Side-chain swaps in a nanobody against a DUF3303 domain-containing protein

The target, a DUF3303 domain-containing protein from Alphaproteobacteria: MNVFFHGTISAGFEVLKTRIEDHMAGEMGKWVSEYRLADLGDGEVMCAMNVTDMESFGSLISSPEEAQWDIDNGAKYKSYMMEEMQDG

The starting binder, a 113-residue nanobody (VHH): QVQLQESGGGLVQPGGSLRLSCAASGTTISNDLLGWYRQAPGKERELVASIFILDYTNYAESVEGRFTISRDNVKNTLYLQMNSLKPEDTAMYYCRDQSDGSWGQGTQVTVSS

This is the structural model for those sequences.
């Protein structure tokens, strides 16, 4: 996993889950090899993703369509790059 | 408390340039999805440009090649460089921090001869 999101969604966890599933069935599935989505309650969510094409993924996340979806559903999140810790 | 303060708007001739700034306080913007929106009289607010982590950017078709979004994480400030301005670019311009849902109060850009 190399990208992490933490935030809230006013429309609720199931709305976010459905959106991610729809995206994974479409173009995002070409750029993201796996993800884990966690419901923290009260609209709070976390999502970890393994992004294999960061340019295409970034273009989707920053697109006008996704920005409007986030506004319409009250999605608010911070994004982080993750790097696997090296022991040794 | 997150606050966004826009500046840099004004009256400019067609073909001119302006640089908008959005100073953020109450949060750091380095991990945020940020955007510039505009709203012309009688029209809906539209996304003009956005910037994601690692400075991945997106632009509305109508401004691509003319406008450049950027940010300075040290100054905690978002920018919009607007070149080759057209009368159609006349609008109130707003910055938005998607991470907390905050909007600035807007800065007017007017492009007329």
């Amino acid at each position: 996993m190399n990208v992490f999101f933490h935030g809230t969604i006013s429309a609720g966890f199931e709305v976010l889950k459905t959106r991610i599933e729809d995206h994974m069935a479409g173009e995002m599935g070409k750029w993201v090899s796996e993800y884990r989505l966690a419901d923290l309650g009260d609209g709070e969510v976390m999502c970890a993703m393994n992004v294999t094409d960061m340019e295409s993924f970034g273009s989707l996340i920053s697109s006008p369509e996704e920005a409007q979806w986030d506004i319409d559903n009250g999605a608010k999140y911070k994004s982080y790059m993750m790097e696997e810790m090296q022991d040794g | 408390q997150v606050q966004l303060q826009e500046s840099g708007g004004g009256l400019v001739q067609p073909g001119g340039s302006l640089r908008l700034s959005c100073a953020a306080s109450g949060t750091t913007i380095s991990n945020d999805l940020l955007g510039w929106y505009r709203q012309a009289p009688g029209k809906e607010r539209e996304l003009v440009a956005s910037i994601f982590i690692l400075d991945y950017t997106n632009y509305a078709e109508s401004v691509e090649g003319r406008f450049t979004i950027s940010r300075d994480n040290v100054k905690n400030t978002l920018y919009l460089q607007m070149n080759s301005l057209k009368p159609e670019d006349t609008a109130m311009y707003y910055c938005r921090d998607q991470s907390d849902g905050s909007w600035g109060q807007g800065t007017q850009v007017t492009v007329s001869s």

The site combined a helical stretch of the target, from Met54 to Ile71, with a strand running from Ala75 to Met81 and with Phe5 on another strand. Numbering is sequential along each chain and follows no antibody scheme. All structures and binding outcomes here are predictions from modelled interfaces, not measurements. Each trial altered the working design, meaning the best so far, and was compared with it.

1. The first trial put alanine in place of Asn31 in CDR1, which hydrogen-bonded to the backbone of target Ser79 and lay against Tyr80. Binding was predicted to be neither stronger nor weaker, so the swap was not kept. Alanine preserved the backbone-to-backbone bond and the Tyr80 contact, and also touched target Lys78. The asparagine's side-chain bond seemed dispensable with a small replacement.

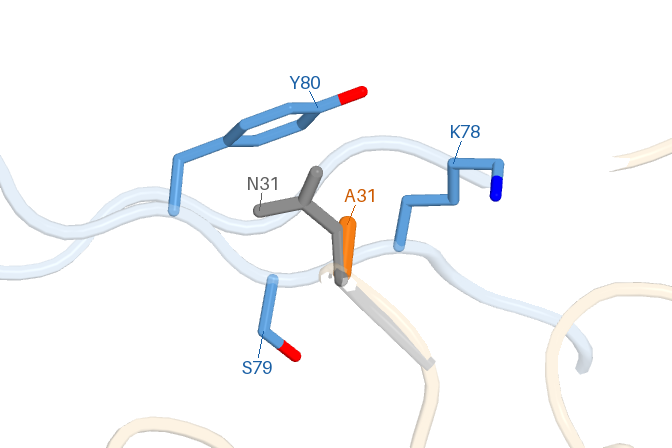
Alanine in place of Asn31 beside target Lys78, Ser79 and Tyr80, with the old side chain gray, the new one orange and target residues blue. Each close-up shows one of several predicted models, with close polar atoms joined by dashes; the description keeps to bonds found in a majority of the models.

2. Lysine went in place of Leu33, a CDR1 residue resting on target Ser62. With this swap, the binder's predicted hold was essentially unchanged, and leucine stayed. Lysine formed a salt bridge with target Asp70 and hydrogen bonds to Tyr77 and the Ile61 backbone. The cost of stripping water from a charged group may have cancelled those gains.

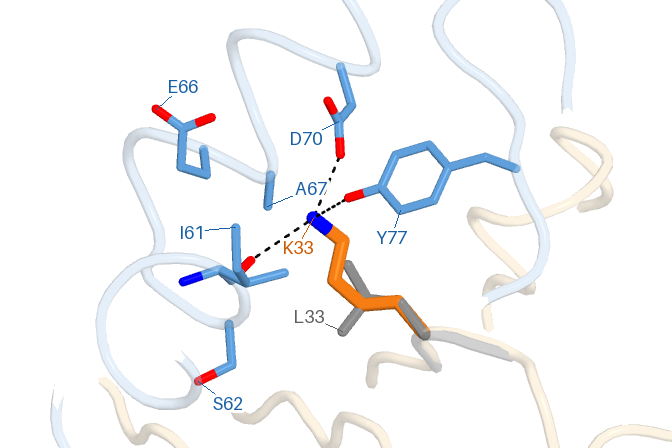
Lysine in place of Leu33, with target Ile61, Ser62, Asp70 and Tyr77.

3. Next came lysine in place of Asn58 in CDR2, which bonded to the backbone of target Ser59 and touched Ser62. For this variant, predicted binding deteriorated sharply, and it was dropped. The complex could not be modelled reliably. A positive charge may have been unwelcome here, but there were no contacts to check that against.

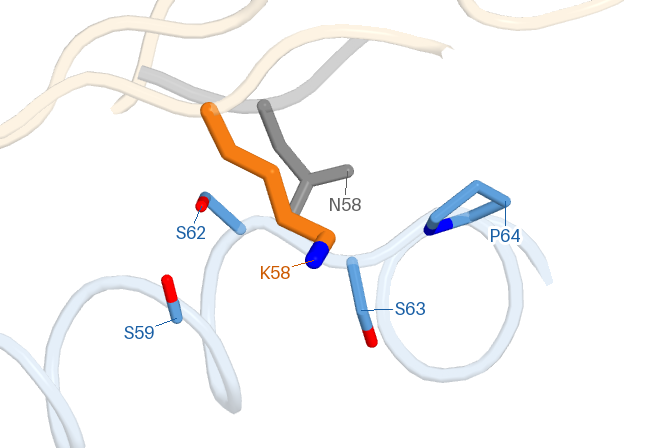
Lysine in place of Asn58, near target Ser59, Ser62 and Pro64.

4. This trial paired alanine in place of Thr57, which only grazed target Ser62, with tyrosine in place of Asn58, the partner of Ser59 and Ser62. The variant was predicted to bind more strongly and became the working design. Ala57 remained marginal, while Tyr58 gave up the Ser59 bond and lay across target Ser62, Ser63 and Pro64. That broader contact may have helped, but the two swaps' contributions could not be separated.

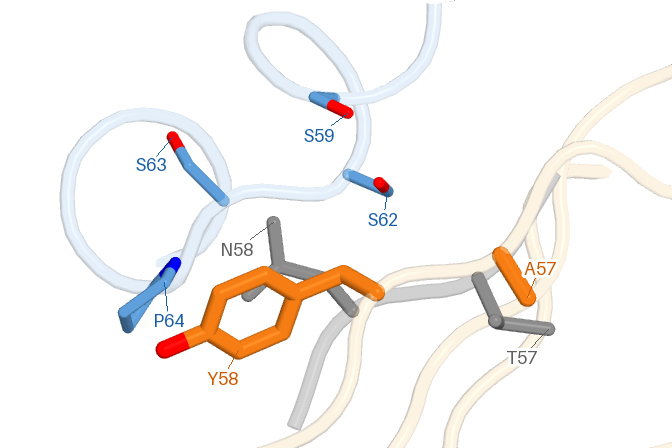
Alanine in place of Thr57 and tyrosine in place of Asn58, with target Ser59, Ser62, Ser63 and Pro64.

5. Isoleucine was tried in place of Phe52, whose CDR2 ring nestled among target Phe5, Phe57, Gly58, Ile61 and Ser79. The expected effect on affinity was detrimental, so phenylalanine stayed. Isoleucine reached only Ile61. A shorter, branched side chain apparently could not fill this largely hydrophobic pocket between helix and strands.

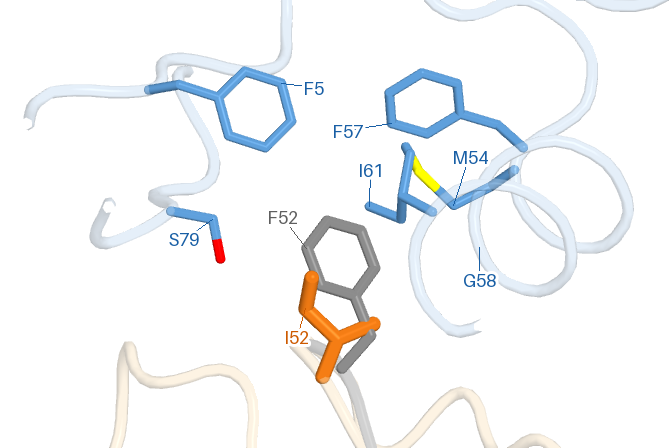
Isoleucine in place of Phe52, among target Phe5, Phe57, Gly58, Ile61 and Ser79.

6. Aspartate went in place of Ser99 in CDR3, which hydrogen-bonded to the backbone of target Tyr77. With aspartate present, the hold was predicted to loosen greatly, and the swap was discarded. No trustworthy arrangement of the complex emerged. Serine's small hydroxyl can donate a hydrogen bond to a backbone carbonyl, whereas a carboxylate cannot, which offers one possible explanation.

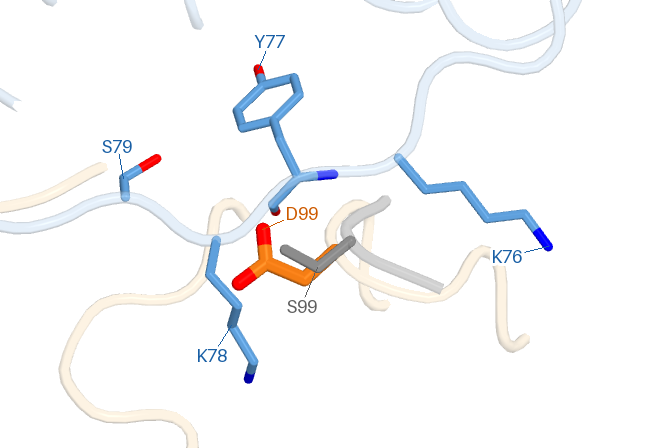
Aspartate in place of Ser99, alongside target Lys76, Tyr77 and Lys78.

7. Next door in CDR3, glutamate went in place of Asp100, which made only glancing contact with target Lys76. The predicted effect was stronger binding, and the swap was carried forward. Glu100 formed a salt bridge with target Lys78, while binder Gln98 moved a hydrogen bond from the backbone of target Ala67 to that of Ala75. The charge was the same, so the extra methylene probably supplied the necessary reach.

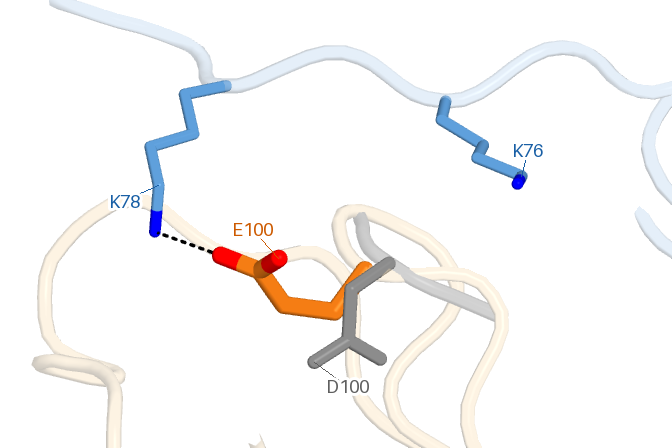
Glutamate in place of Asp100, with target Lys76 and Lys78.

8. Tyrosine was tried in place of Phe52, the ring in the pocket lined by target Phe5, Phe57 and Ile61. With this swap, the modelled hold loosened drastically, and it was rejected. Tyrosine touched target Ile61 and hydrogen-bonded to Ser79 but lost Phe5, Phe57 and Gly58. Binder Asn31 also let go of the target strand. The pocket seemingly could not accommodate the hydroxyl without displacing the ring and neighbouring CDR1.

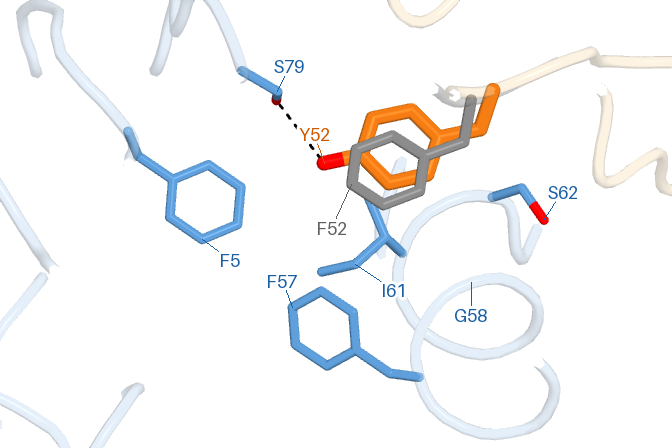
Tyrosine in place of Phe52, with target Phe5, Phe57, Ile61 and Ser79.

9. Glycine went in place of Tyr58, which by then leaned on target Ser62 and Pro64. For this variant, computed binding improved, and it became the working design. Binder Gly58 hydrogen-bonded to Ser62 through its backbone. Binder Leu33 and Leu47 gained contacts with target Ile61 and Ala67 respectively, although Thr28 and Ser50 each lost a hydrogen bond. Removing the side chain may have let this face settle more snugly against the helices. The tyrosine ring was evidently not required.

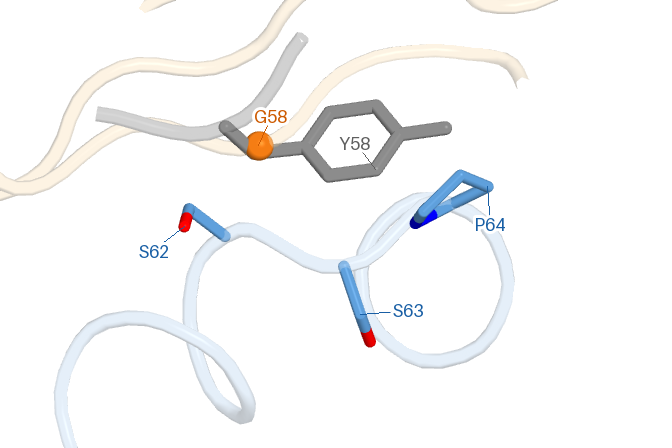
Glycine in place of Tyr58, opposite target Ser62, Ser63 and Pro64.

10. Isoleucine in place of Phe52 was tried again on the updated design, where the ring still occupied the same target pocket. The variant was predicted to bind less strongly and was set aside. Isoleucine touched target Gly58, Ile61 and Ser62 but neither Phe5 nor Phe57, suggesting again that it fell short of the pocket's aromatic lining.

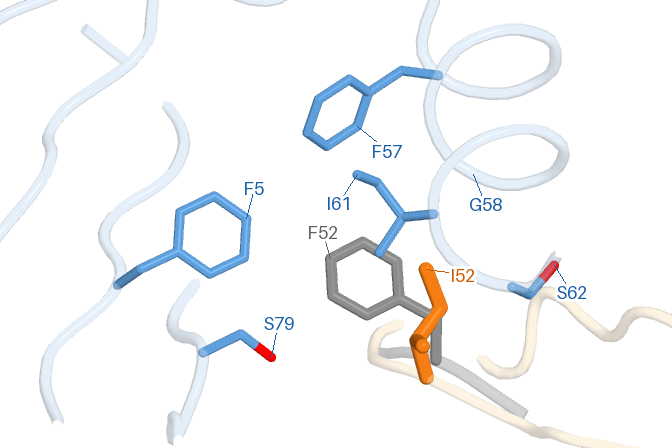
Isoleucine in place of Phe52, with target Phe5, Phe57, Gly58, Ile61 and Ser62.

11. Threonine went in place of Phe52, the binder's contact with target Phe5 and Phe57. The expected effect on affinity was severely detrimental, and the swap was not kept. Threonine met only target Ile61 and Ser62, and neighbouring binder Ile53 lost target Met81. Being both small and polar, threonine presumably left the hydrophobic surface poorly covered.

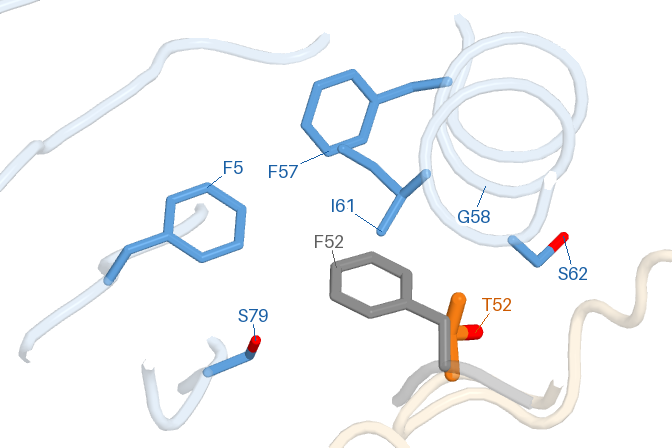
Threonine in place of Phe52, with target Phe5, Phe57, Ile61 and Ser62.

12. Leucine was then put in place of Phe52, in the same pocket between the target's helix and strands. With leucine present, the hold was predicted to loosen a great deal, so the ring was retained. Leucine touched only target Ile61. Hydrophobicity alone appeared insufficient without the ring's flat shape and reach, though the contacts did not clearly explain why leucine fared worse than isoleucine.

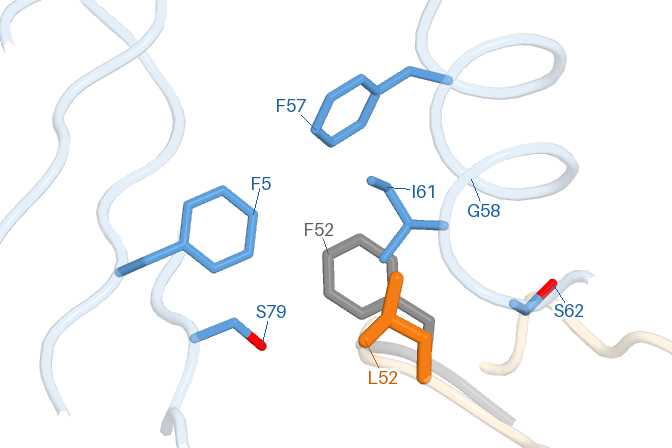
Leucine in place of Phe52, among target Phe5, Phe57, Ile61 and Ser79.

13. Arginine went in place of Asn31, which still held target Ser79 and Tyr80. The predicted effect was much weaker binding, and the swap was dropped. Arginine kept the backbone-to-backbone bond and the Tyr80 contact but lacked the side-chain bond to Ser79. Alanine had given up that bond without a predicted penalty, so arginine's bulk, or its positive charge near target Lys78, was the more plausible cause.

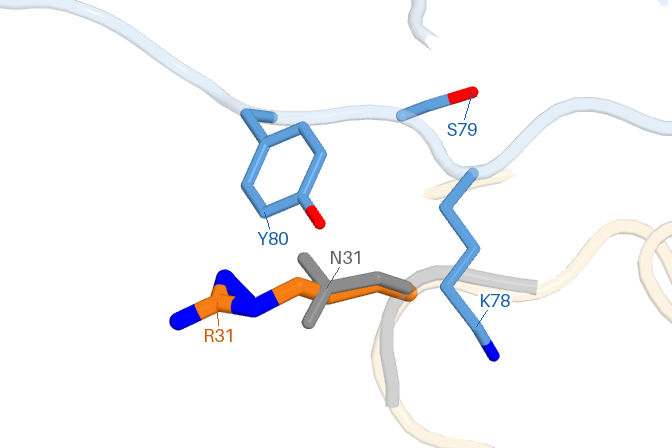
Arginine in place of Asn31, beside target Lys78, Ser79 and Tyr80.

14. Isoleucine was tried in place of Gln98 in CDR3, which lay against target Asp70 and hydrogen-bonded to the backbones of Asp70 and Ala75. With this swap, the predicted hold loosened drastically, and glutamine stayed. The variant could not be placed on the target with confidence. Isoleucine has no amide, so it may have removed a link tying CDR3 to both helix and strand.

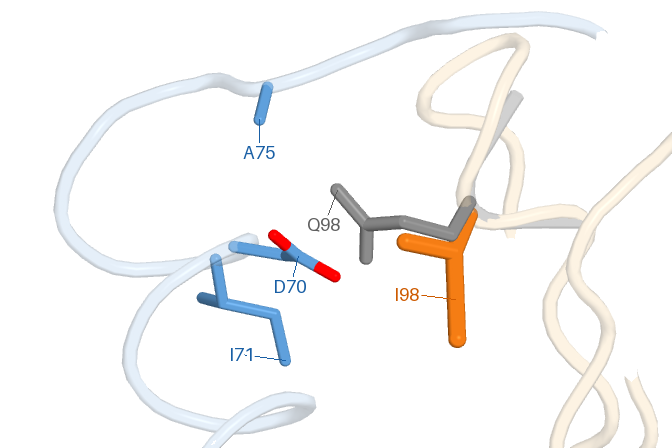
Isoleucine in place of Gln98, with the variant laid onto the earlier design's pose beside target Asp70, Ile71 and Ala75.

15. This trial combined arginine in place of Leu33, now touching target Ile61, with leucine in place of Ile53, a CDR2 residue on target Ser79 and Met81. For this variant, modelled binding stayed about the same, and neither swap was kept. Arg33 formed a salt bridge with target Asp70 and bonded to the Ile61 backbone, while Leu53 extended to target Val3, Phe57 and Ile61. However, binder Phe52 lost target Phe57, and binder Thr27 lost its bond to Lys78. Gains and losses may have balanced out.

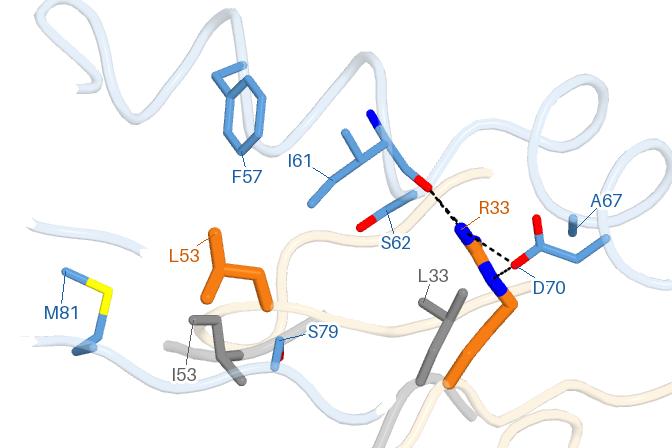
Arginine in place of Leu33 and leucine in place of Ile53, with target Phe57, Ile61, Asp70, Ser79 and Met81.

16. Isoleucine in place of Phe52, the pocket ring, was paired with leucine in place of Ile53, its neighbour on target Ser79 and Met81. The variant was predicted to bind less strongly and was discarded. Leu53 again reached target Val3, Phe57 and Ile61, while Ile52 touched Ile61, Ser62 and Tyr77. Neither reached Phe5. The outcome resembled that of isoleucine alone, so the neighbouring leucine apparently could not substitute for the ring.

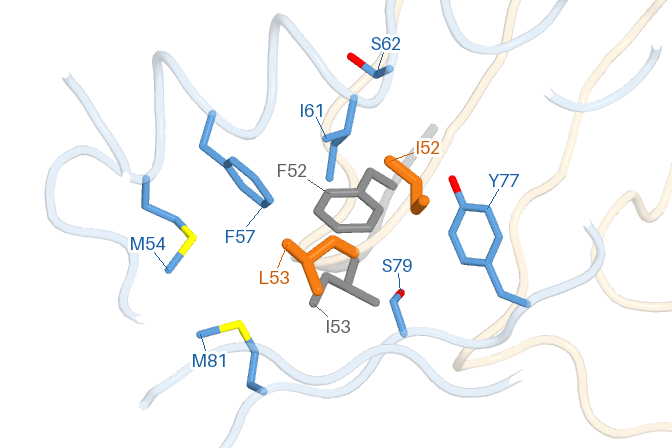
Isoleucine in place of Phe52 and leucine in place of Ile53, with target Phe57, Ile61, Tyr77 and Met81.

17. Glutamine went in place of Thr27, a CDR1 residue hydrogen-bonded to target Lys78, together with valine in place of Ser99, which bonded to the Tyr77 backbone. The expected effect on affinity was strongly detrimental, and both were dropped. No reliable model of the complex resulted. Losing the serine hydroxyl would fit the aspartate trial, but the change at position 27 could also have been responsible.

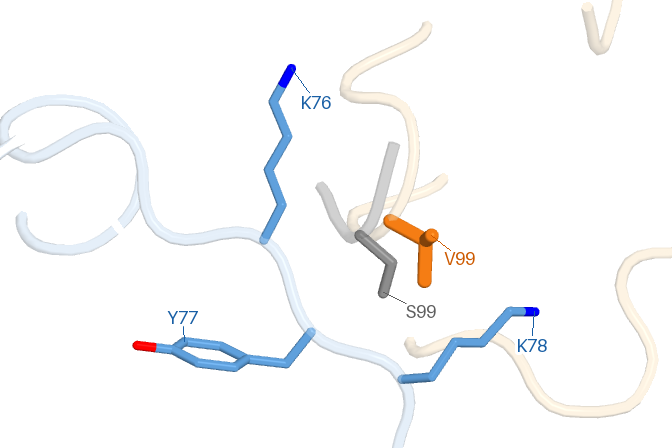
Valine in place of Ser99, alongside target Lys76, Tyr77 and Lys78.

18. Valine was put in place of Gln98, the link to the backbones of target Asp70 and Ala75. With valine present, the hold was predicted to loosen greatly, and the swap was rejected. The binder shifted on the target: Val98 landed on target Ser62, framework Tyr37 moved to target Ser62 and Pro64, and binder Asn31 left the strand. As with isoleucine, this suggested that the glutamine's hydrogen bonds helped fix the nanobody's position.

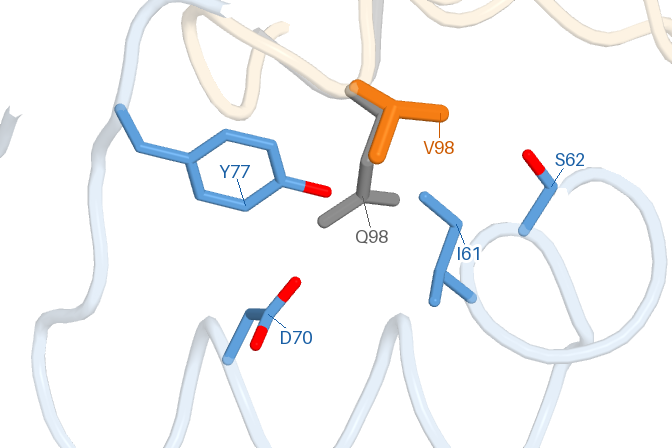
Valine in place of Gln98, with the old binder laid onto the new pose near target Ile61, Ser62, Asp70 and Tyr77.

The best design overall came from trial 9. It carried alanine in place of Thr57, glycine in place of Asn58 and glutamate in place of Asp100. Its interface was modelled with confidence, and it was predicted to bind far better than the starting nanobody.

Its sequence: QVQLQESGGGLVQPGGSLRLSCAASGTTISNDLLGWYRQAPGKERELVASIFILDYAGYAESVEGRFTISRDNVKNTLYLQMNSLKPEDTAMYYCRDQSEGSWGQGTQVTVSS

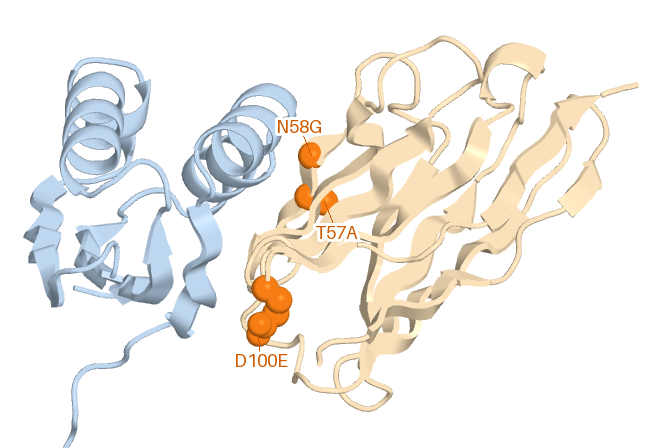
The final complex, with the target pale blue, the binder pale orange and the side chains that differ from the start as orange spheres.

The predictions favored phenylalanine at binder position 52, filling the pocket of target Phe5, Phe57, Gly58, Ile61 and Ser79. Smaller side chains and tyrosine all did worse. They also favored hydrogen bonds to the target's backbone from Gln98, Ser99 and the main chain of residue 31, and glutamate at 100, long enough to join binder Asp32 in pairing with target Lys78. Opposite target Ser62, glycine was the best residue tried at 58, in a design with alanine at 57.

The swaps to avoid, by the same predictions, were arginine at 31, lysine at 58, branched hydrophobic residues at 98 and aspartate at 99. Position 33 tolerated a positive side chain reaching target Asp70, but that salt bridge brought no predicted gain.